# Mutating a minibinder against a Katanobacteria BFN domain-containing protein

Target sequence: MLTEVIIKAIAPIPSTDANLYSLYLITQNRHLALPIEISANAAKSLMLAVQKEQTPRPHVHDTMRRMAAMLNGKIKCAIINFYAEGIFYSLLRVERNSEVYDLDSKLTDALGVAVRCGAPIYIESNILEEHGIILGDI

Starting binder: GPIMKLLIPPQIDDPKLPKDIVLEATTLEGMLAALEEAHAEFKRILARFEAKGLGTKKNQENVADATFIAAFRKYQIGLFREGIAKQ

In silico complex, binder last:
Amino acid sequence: MLTEVIIKAIAPIPSTDANLYSLYLITQNRHLALPIEISANAAKSLMLAVQKEQTPRPHVHDTMRRMAAMLNGKIKCAIINFYAEGIFYSLLRVERNSEVYDLDSKLTDALGVAVRCGAPIYIESNILEEHGIILGDI
Amino acid sequence: GPIMKLLIPPQIDDPKLPKDIVLEATTLEGMLAALEEAHAEFKRILARFEAKGLGTKKNQENVADATFIAAFRKYQIGLFREGIAKQ
């Protein structure tokens, strides 16, 4: 079952020296947050997307968005569909000519494109149930 | 050290609430201080919503949103305090 999430925060991980960040995804009812470890470069890229920040040179995720549009494809959503051994797997769902194509994508690429397109983000509910944290008890 | 950035996008569509937090610092202590200052300001905003009472659905939503935002910021403060203690 798919559950919609939004980006709650992008924050440095203070317990390491590895220059890593946590991406926090949160459910619509705001009870569960999913922390996902990402690189500093991925975090910076995603922050640009979230803040709708213009850059002098196009980001690769903007190029991906524009290529889909030029080929009459619509970015429908990003889906976090599987987790194994520390890796969150993702699909970027594209619709073209009433057909749907699910493209295997690195998590931060799928989210980066989806956010830039204003497309929703979904996750398999079992991933939230196993790895989510409850913020109300903090 | 390199510049760390923390981003919390807006969770409440109310022009009276602060927009997203964008905090920058070069040390964990600097980030903690920035988080604590932002949290203190947000607690003052929450108190203003609570003082209006729960007479409207919009204000009820604002109080719930602000309470949730405060909880997440307190969680982040805890993580940074723990990280500093382990240095």

All structures and outcomes here were computed, and none was measured in a lab.

## Phe72Glu

Phe72, in the binder's second helix, rested against target Lys8, Ala9, Tyr24 and Leu135. Phe72Glu yielded a binder predicted to grip less firmly than the starting design, which remained the baseline. Glutamate reached only Lys8, probably leaving a largely hydrophobic patch uncovered.

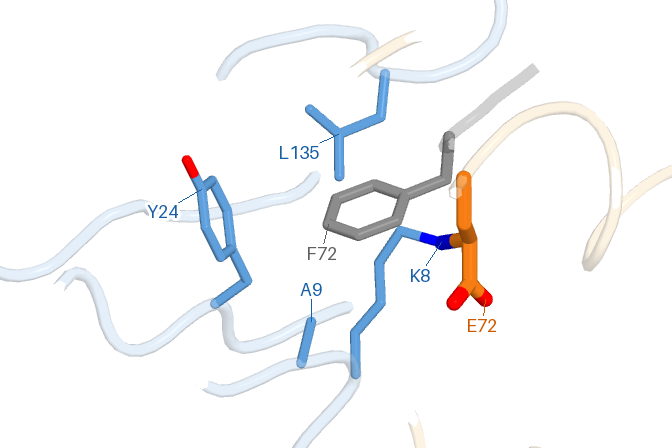
Phe72Glu with target Lys8, Ala9, Tyr24 and Leu135, showing the old side chain in gray, the new in orange and target residues in blue. The close-ups each come from a single predicted structure, whose polar contacts are dashed; only those that persist from model to model count as bonds in the text.

## Phe42Gln

Phe42, in the binder's first helix, had no lasting contact with the target. With Phe42Gln, predicted binding was stronger, and this became the baseline. Gln42 made no steady contact either, so the effect was presumably indirect. Binder Glu61 and Asp65 gained salt bridges to target Arg30 and Lys8 respectively, while binder Gln11 let go of both.

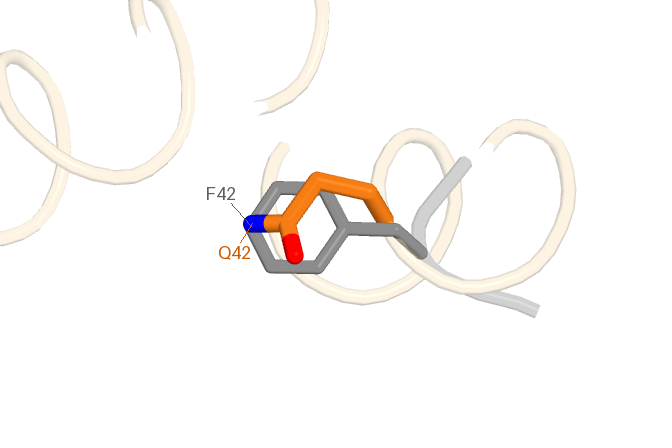
Phe42Gln, with no target residue near enough to draw.

## Phe72Asp

Binder Phe72 now lay against target Ala9, Tyr24 and Leu135. In the presence of Phe72Asp, modelled binding was diminished. Aspartate formed a salt bridge with target Lys8, but the ring's contacts vanished, as did the newly gained salt bridges. One charge pair apparently could not replace the aromatic packing.

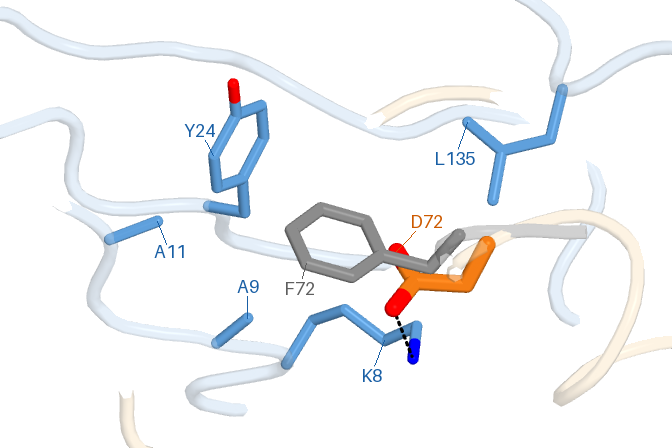
Phe72Asp with target Lys8, Ala9, Ala11, Tyr24 and Leu135.

## Lys74Arg

Lys74, in the binder's second helix, touched the target's last residue, Ile138. Lys74Arg was predicted to preserve affinity and was not kept. Arginine added contact with target Asp137 and a hydrogen bond to the Ile138 backbone, but chain ends are often mobile, which may limit the value of such contacts.

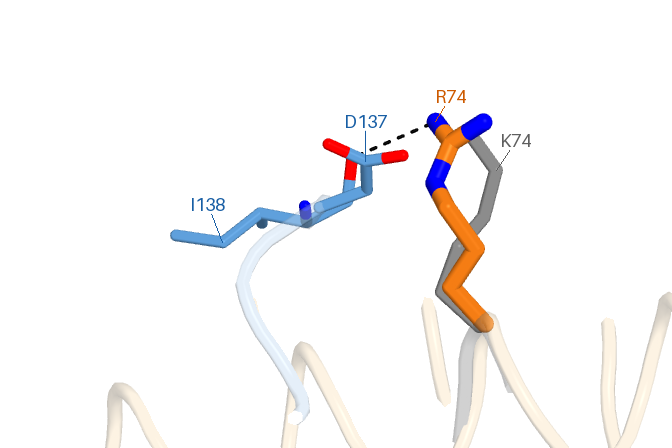
Lys74Arg with target Asp137 and Ile138.

## Leu6Asp

Leu6, on the binder's first strand, sat against target Ala11 and Pro12. The Leu6Asp variant was predicted to bind far less tightly than the baseline. Aspartate found no stable partner, the binder shifted position, and binder Leu7 lost its backbone hydrogen bond to target Ile10. A charge on this nonpolar surface probably unseated the strand.

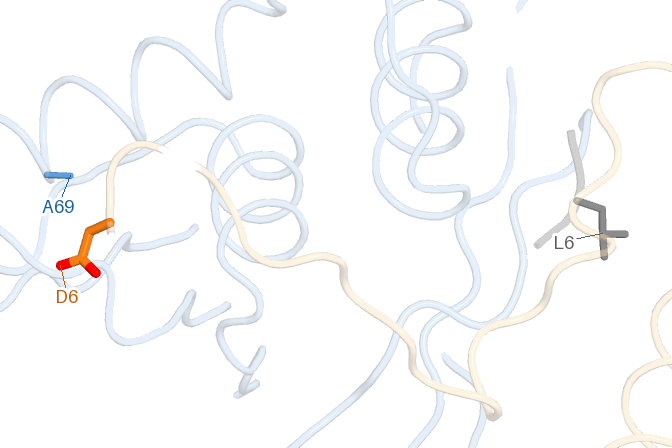
Leu6Asp near target Ala69, with the old binder overlaid on the new pose.

## Ala71Glu

Ala71, in the binder's second helix, was tucked against target Leu135. The Ala71Glu form gripped less tightly in the model. Glutamate left Leu135 and only grazed target Gly136, and binder Glu61 and Ala64 lost hold of target Arg30. A long, charged side chain seems a poor fit for this close hydrophobic contact.

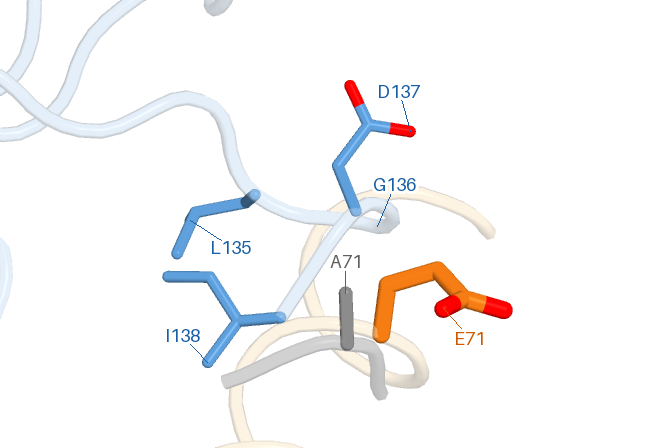
Ala71Glu with target Leu135, Gly136, Asp137 and Ile138.

## Leu6Ala

Leu6Ala shortened the binder side chain that covered target Ala11 and Pro12. It yielded a binder expected to hold less firmly than the baseline. Alanine kept Ala11 but fell short of Pro12. The penalty was milder than with aspartate, suggesting that both nonpolar character and reach matter here.

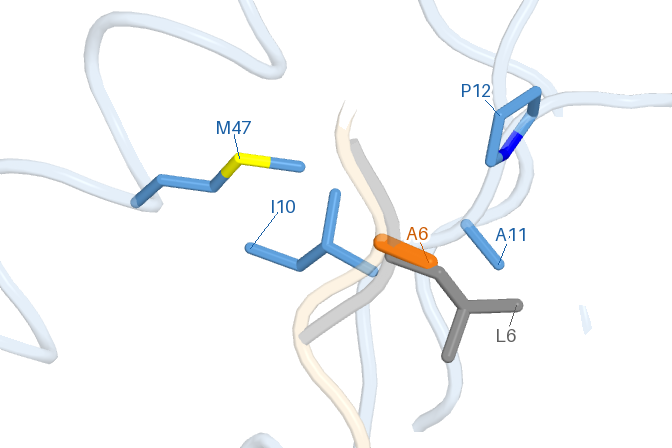
Leu6Ala with target Ile10, Ala11, Pro12 and Met47.

## Asp20Phe

Asp20, in a binder loop, only brushed target Val50 and Gln51. In the Asp20Phe variant, the computed interaction was stronger, and the mutation joined Phe42Gln in the baseline. The ring settled against target Ile7, Lys8 and Val50, while binder Leu7 and Pro9 gave up Val50. Phenylalanine probably buried this greasy surface better than a carboxylate could.

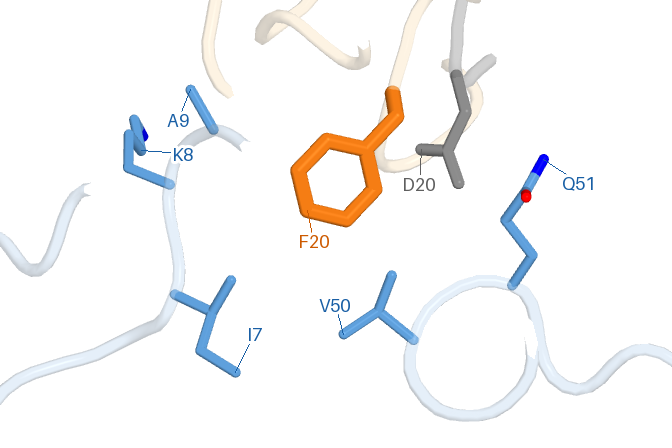
Asp20Phe with target Ile7, Lys8, Ala9, Val50 and Gln51.

## Phe72Arg

Binder Phe72 still covered target Ala9, Tyr24 and Leu135. With Phe72Arg, predicted binding was greatly diminished. Arginine abandoned that patch and sat near the like charge of target Lys8, while binder Phe68 and Ala71 both came off target Leu135. Repulsion on top of lost packing may explain why the drop was so large.

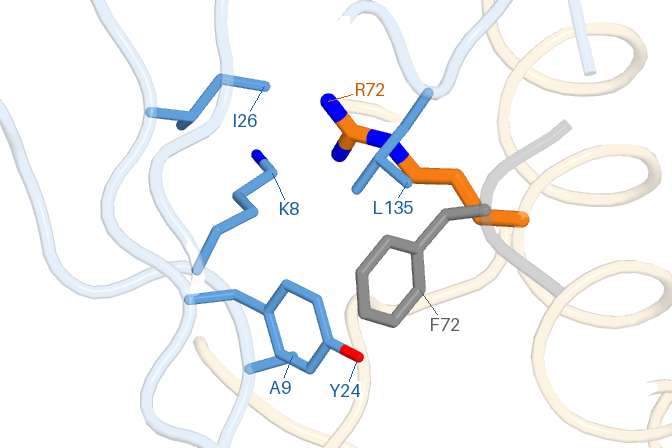
Phe72Arg with target Lys8, Ala9, Tyr24, Ile26 and Leu135.

## Leu6Tyr

Leu6Tyr placed an aromatic ring where the binder's leucine met target Ala11 and Pro12. The model rated it as affinity-lowering. Tyrosine kept both contacts and added target Ile10, so the contacts do not explain the decline. Alongside aspartate and alanine, it suggests a preference for a medium-sized aliphatic side chain.

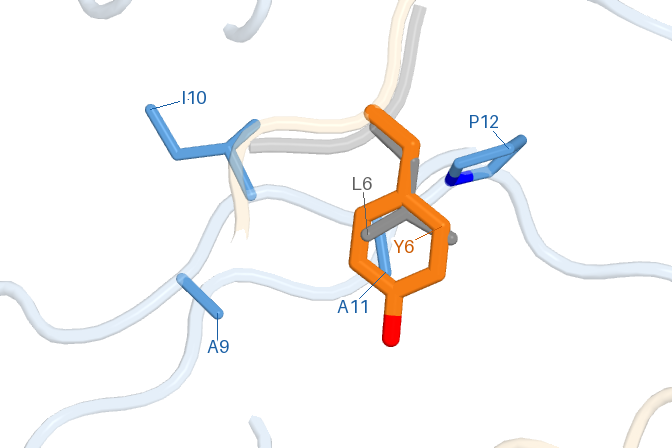
Leu6Tyr with target Ala9, Ile10, Ala11 and Pro12.

## Gln76Glu

Gln76, in the binder's second helix, leaned on target Tyr24 and hydrogen-bonded to it. The Gln76Glu variant was predicted to bind about as tightly as the baseline and was set aside. Glutamate kept both interactions, plausibly because it has a similar shape and can also accept a hydrogen bond from tyrosine.

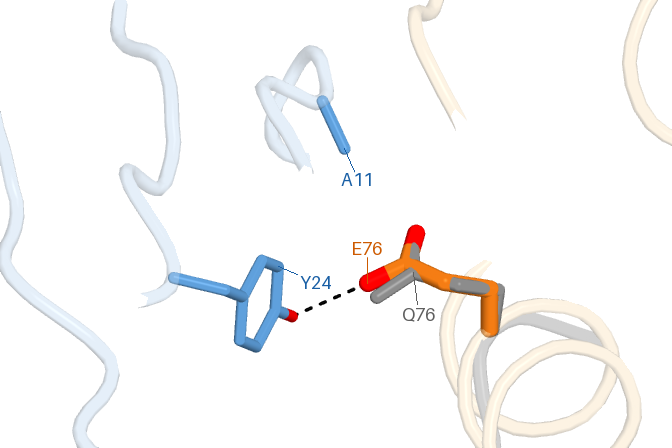
Gln76Glu with target Ala11 and Tyr24.

## Lys5Ile

Lys5, on the binder's first strand, lay against target Met47. The Lys5Ile form gripped about as tightly in the prediction, leaving the baseline unchanged. Isoleucine also touched Met47, suggesting that this contact used lysine's hydrocarbon stem and did not need its charge.

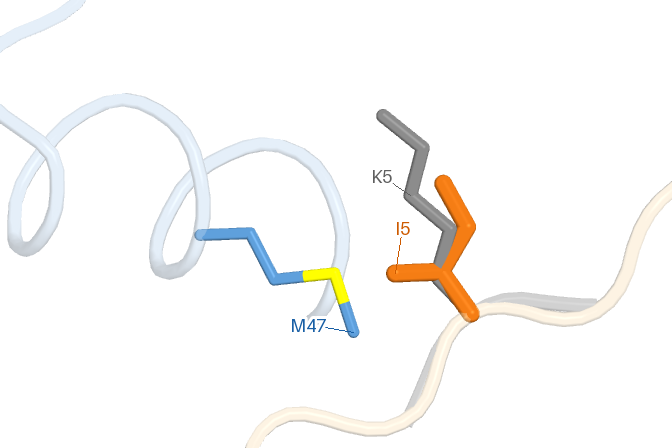
Lys5Ile with target Met47.

## Pro9Val

Pro9, further along that binder strand, touched target Lys8. Pro9Val yielded a binder predicted to grip more firmly, and it was carried forward. Unlike proline, valine has a backbone NH to donate, and it formed a backbone-to-backbone hydrogen bond with Lys8, probably extending the strand pairing. Binder Gln11 also hydrogen-bonded to Lys8, although binder Phe20 withdrew from target Ile7 and Lys8.

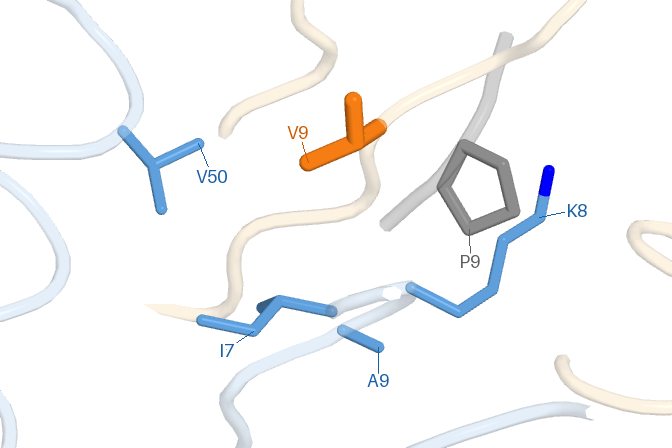
Pro9Val with target Ile7, Lys8, Ala9 and Val50.

## Glu61Arg

Glu61, in the binder's second helix, formed a salt bridge with target Arg30. In the Glu61Arg variant, modelled binding was about as strong as in the baseline, which stayed in place. The new arginine scarcely met Arg30. Since reversing the charge cost so little, that bridge probably contributed little.

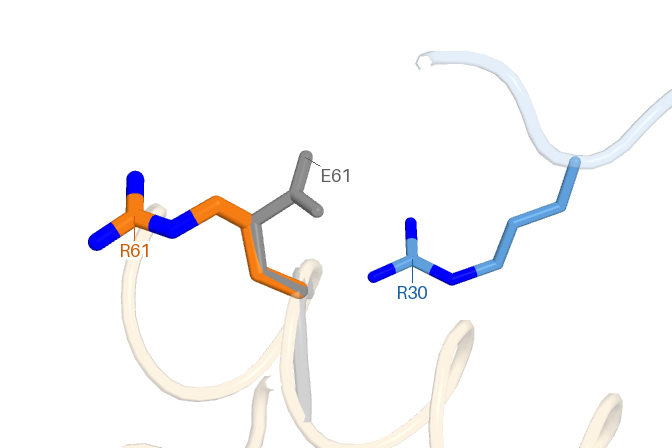
Glu61Arg with target Arg30.

## Leu7Pro

Leu7, on the binder's first strand, paired its backbone with target Ile10 and nestled against target Met47, Val50 and Gln51. With Leu7Pro, computed binding was sharply diminished. Proline kept only Met47, and the backbone bond between binder Val9 and target Lys8 disappeared too. Lacking an NH, proline likely broke the strand pairing, though the lost side-chain packing may also have mattered.

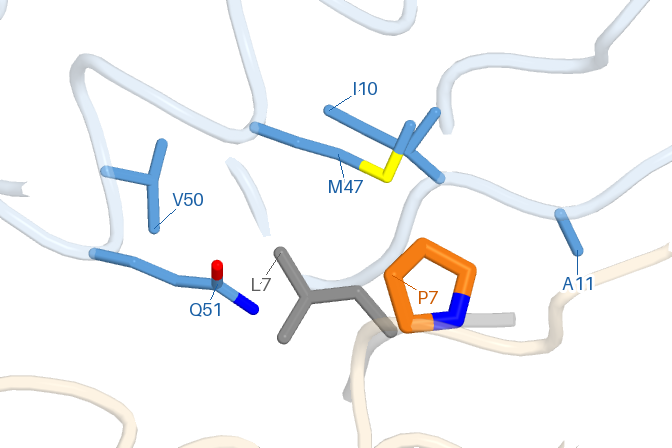
Leu7Pro with target Ile10, Ala11, Met47, Val50 and Gln51.

## Lys5Tyr

Lys5Tyr replaced the binder lysine resting on target Met47 with an aromatic residue. It was predicted to be affinity-preserving and was not adopted. Tyrosine kept Met47, and its backbone hydrogen-bonded to target Tyr21. As with isoleucine, retaining the Met47 contact seemed to be enough.

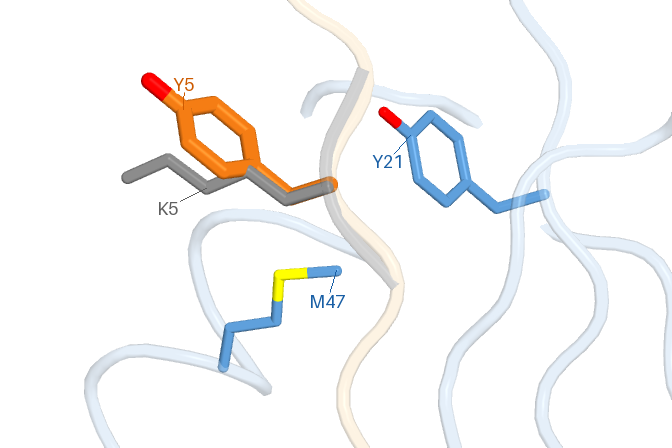
Lys5Tyr with target Tyr21 and Met47.

## Lys5Met

Lys5Met offered target Met47 a flexible, uncharged partner in place of binder Lys5. This variant was expected to bind less tightly than the baseline. Met5 moved to target Pro12, while binder Leu6 left Ala11 and Pro12 for Met47, as though the strand had slipped by one residue. That could account for the loss, but it is unclear why isoleucine and tyrosine avoided the slip.

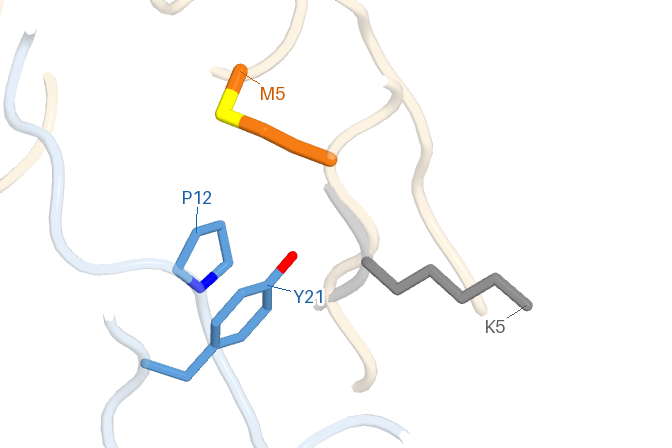
Lys5Met with target Pro12 and Tyr21, with the old binder overlaid on the new pose.

## Ile69Asp

Ile69, in the binder's second helix, made only glancing contact with target Lys8. The Ile69Asp form was predicted to grip about as tightly and was not retained. Aspartate gained a salt bridge to Lys8, but binder Glu61 and Ala64 lost target Arg30, so the changes may have cancelled out.

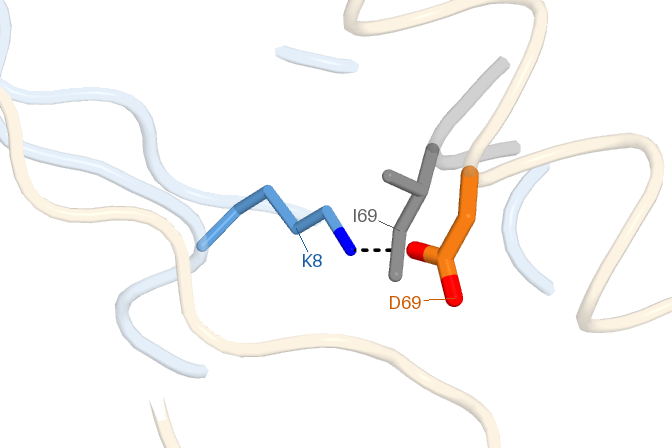
Ile69Asp with target Lys8.

## The final design

The best design was Pro9Val/Asp20Phe/Phe42Gln. It was predicted to bind far better than the starting binder, with a confidently modelled interface.

Final binder: GPIMKLLIVPQIDDPKLPKFIVLEATTLEGMLAALEEAHAEQKRILARFEAKGLGTKKNQENVADATFIAAFRKYQIGLFREGIAKQ

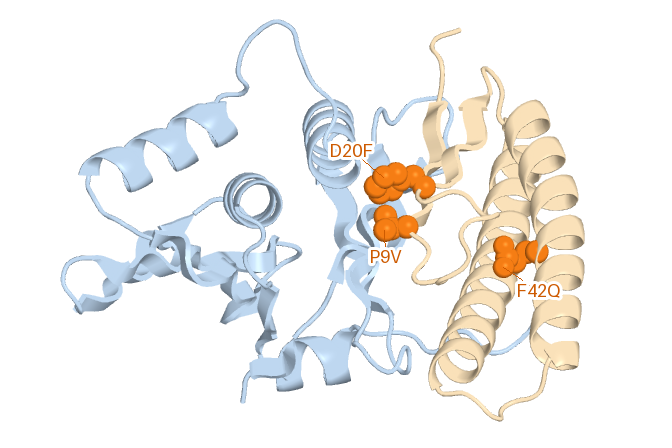
The final complex, with the target in pale blue, the binder in pale orange and the mutated side chains as orange spheres.

## What this target wants

The predictions favor a binder strand that pairs with the target's backbone, through Leu7 to target Ile10 and Val9 to target Lys8. Proline is best avoided at both positions. Binder position 6 did best with leucine over target Ala11 and Pro12, as charged, smaller and aromatic replacements all lowered predicted binding. Binder position 5 accepted lysine, isoleucine or tyrosine against target Met47, but not methionine.

On the second helix, the models favor nonpolar packing: an aromatic Phe72 over target Ala9, Tyr24 and Leu135, and a small Ala71 against Leu135. Charges at either position are best avoided, especially a positive one at 72 near target Lys8. Binder Phe68, Tyr75, Leu79 and Phe80 also lined the interface but were never varied.

Elsewhere in the binder, the predictions favor phenylalanine at 20, beside target Val50, and glutamine at 42, away from the interface. The swaps tried at binder positions 61, 69, 74 and 76 changed little, suggesting that backbone pairing and well-fitted hydrophobic side chains matter more to this target than extra salt bridges.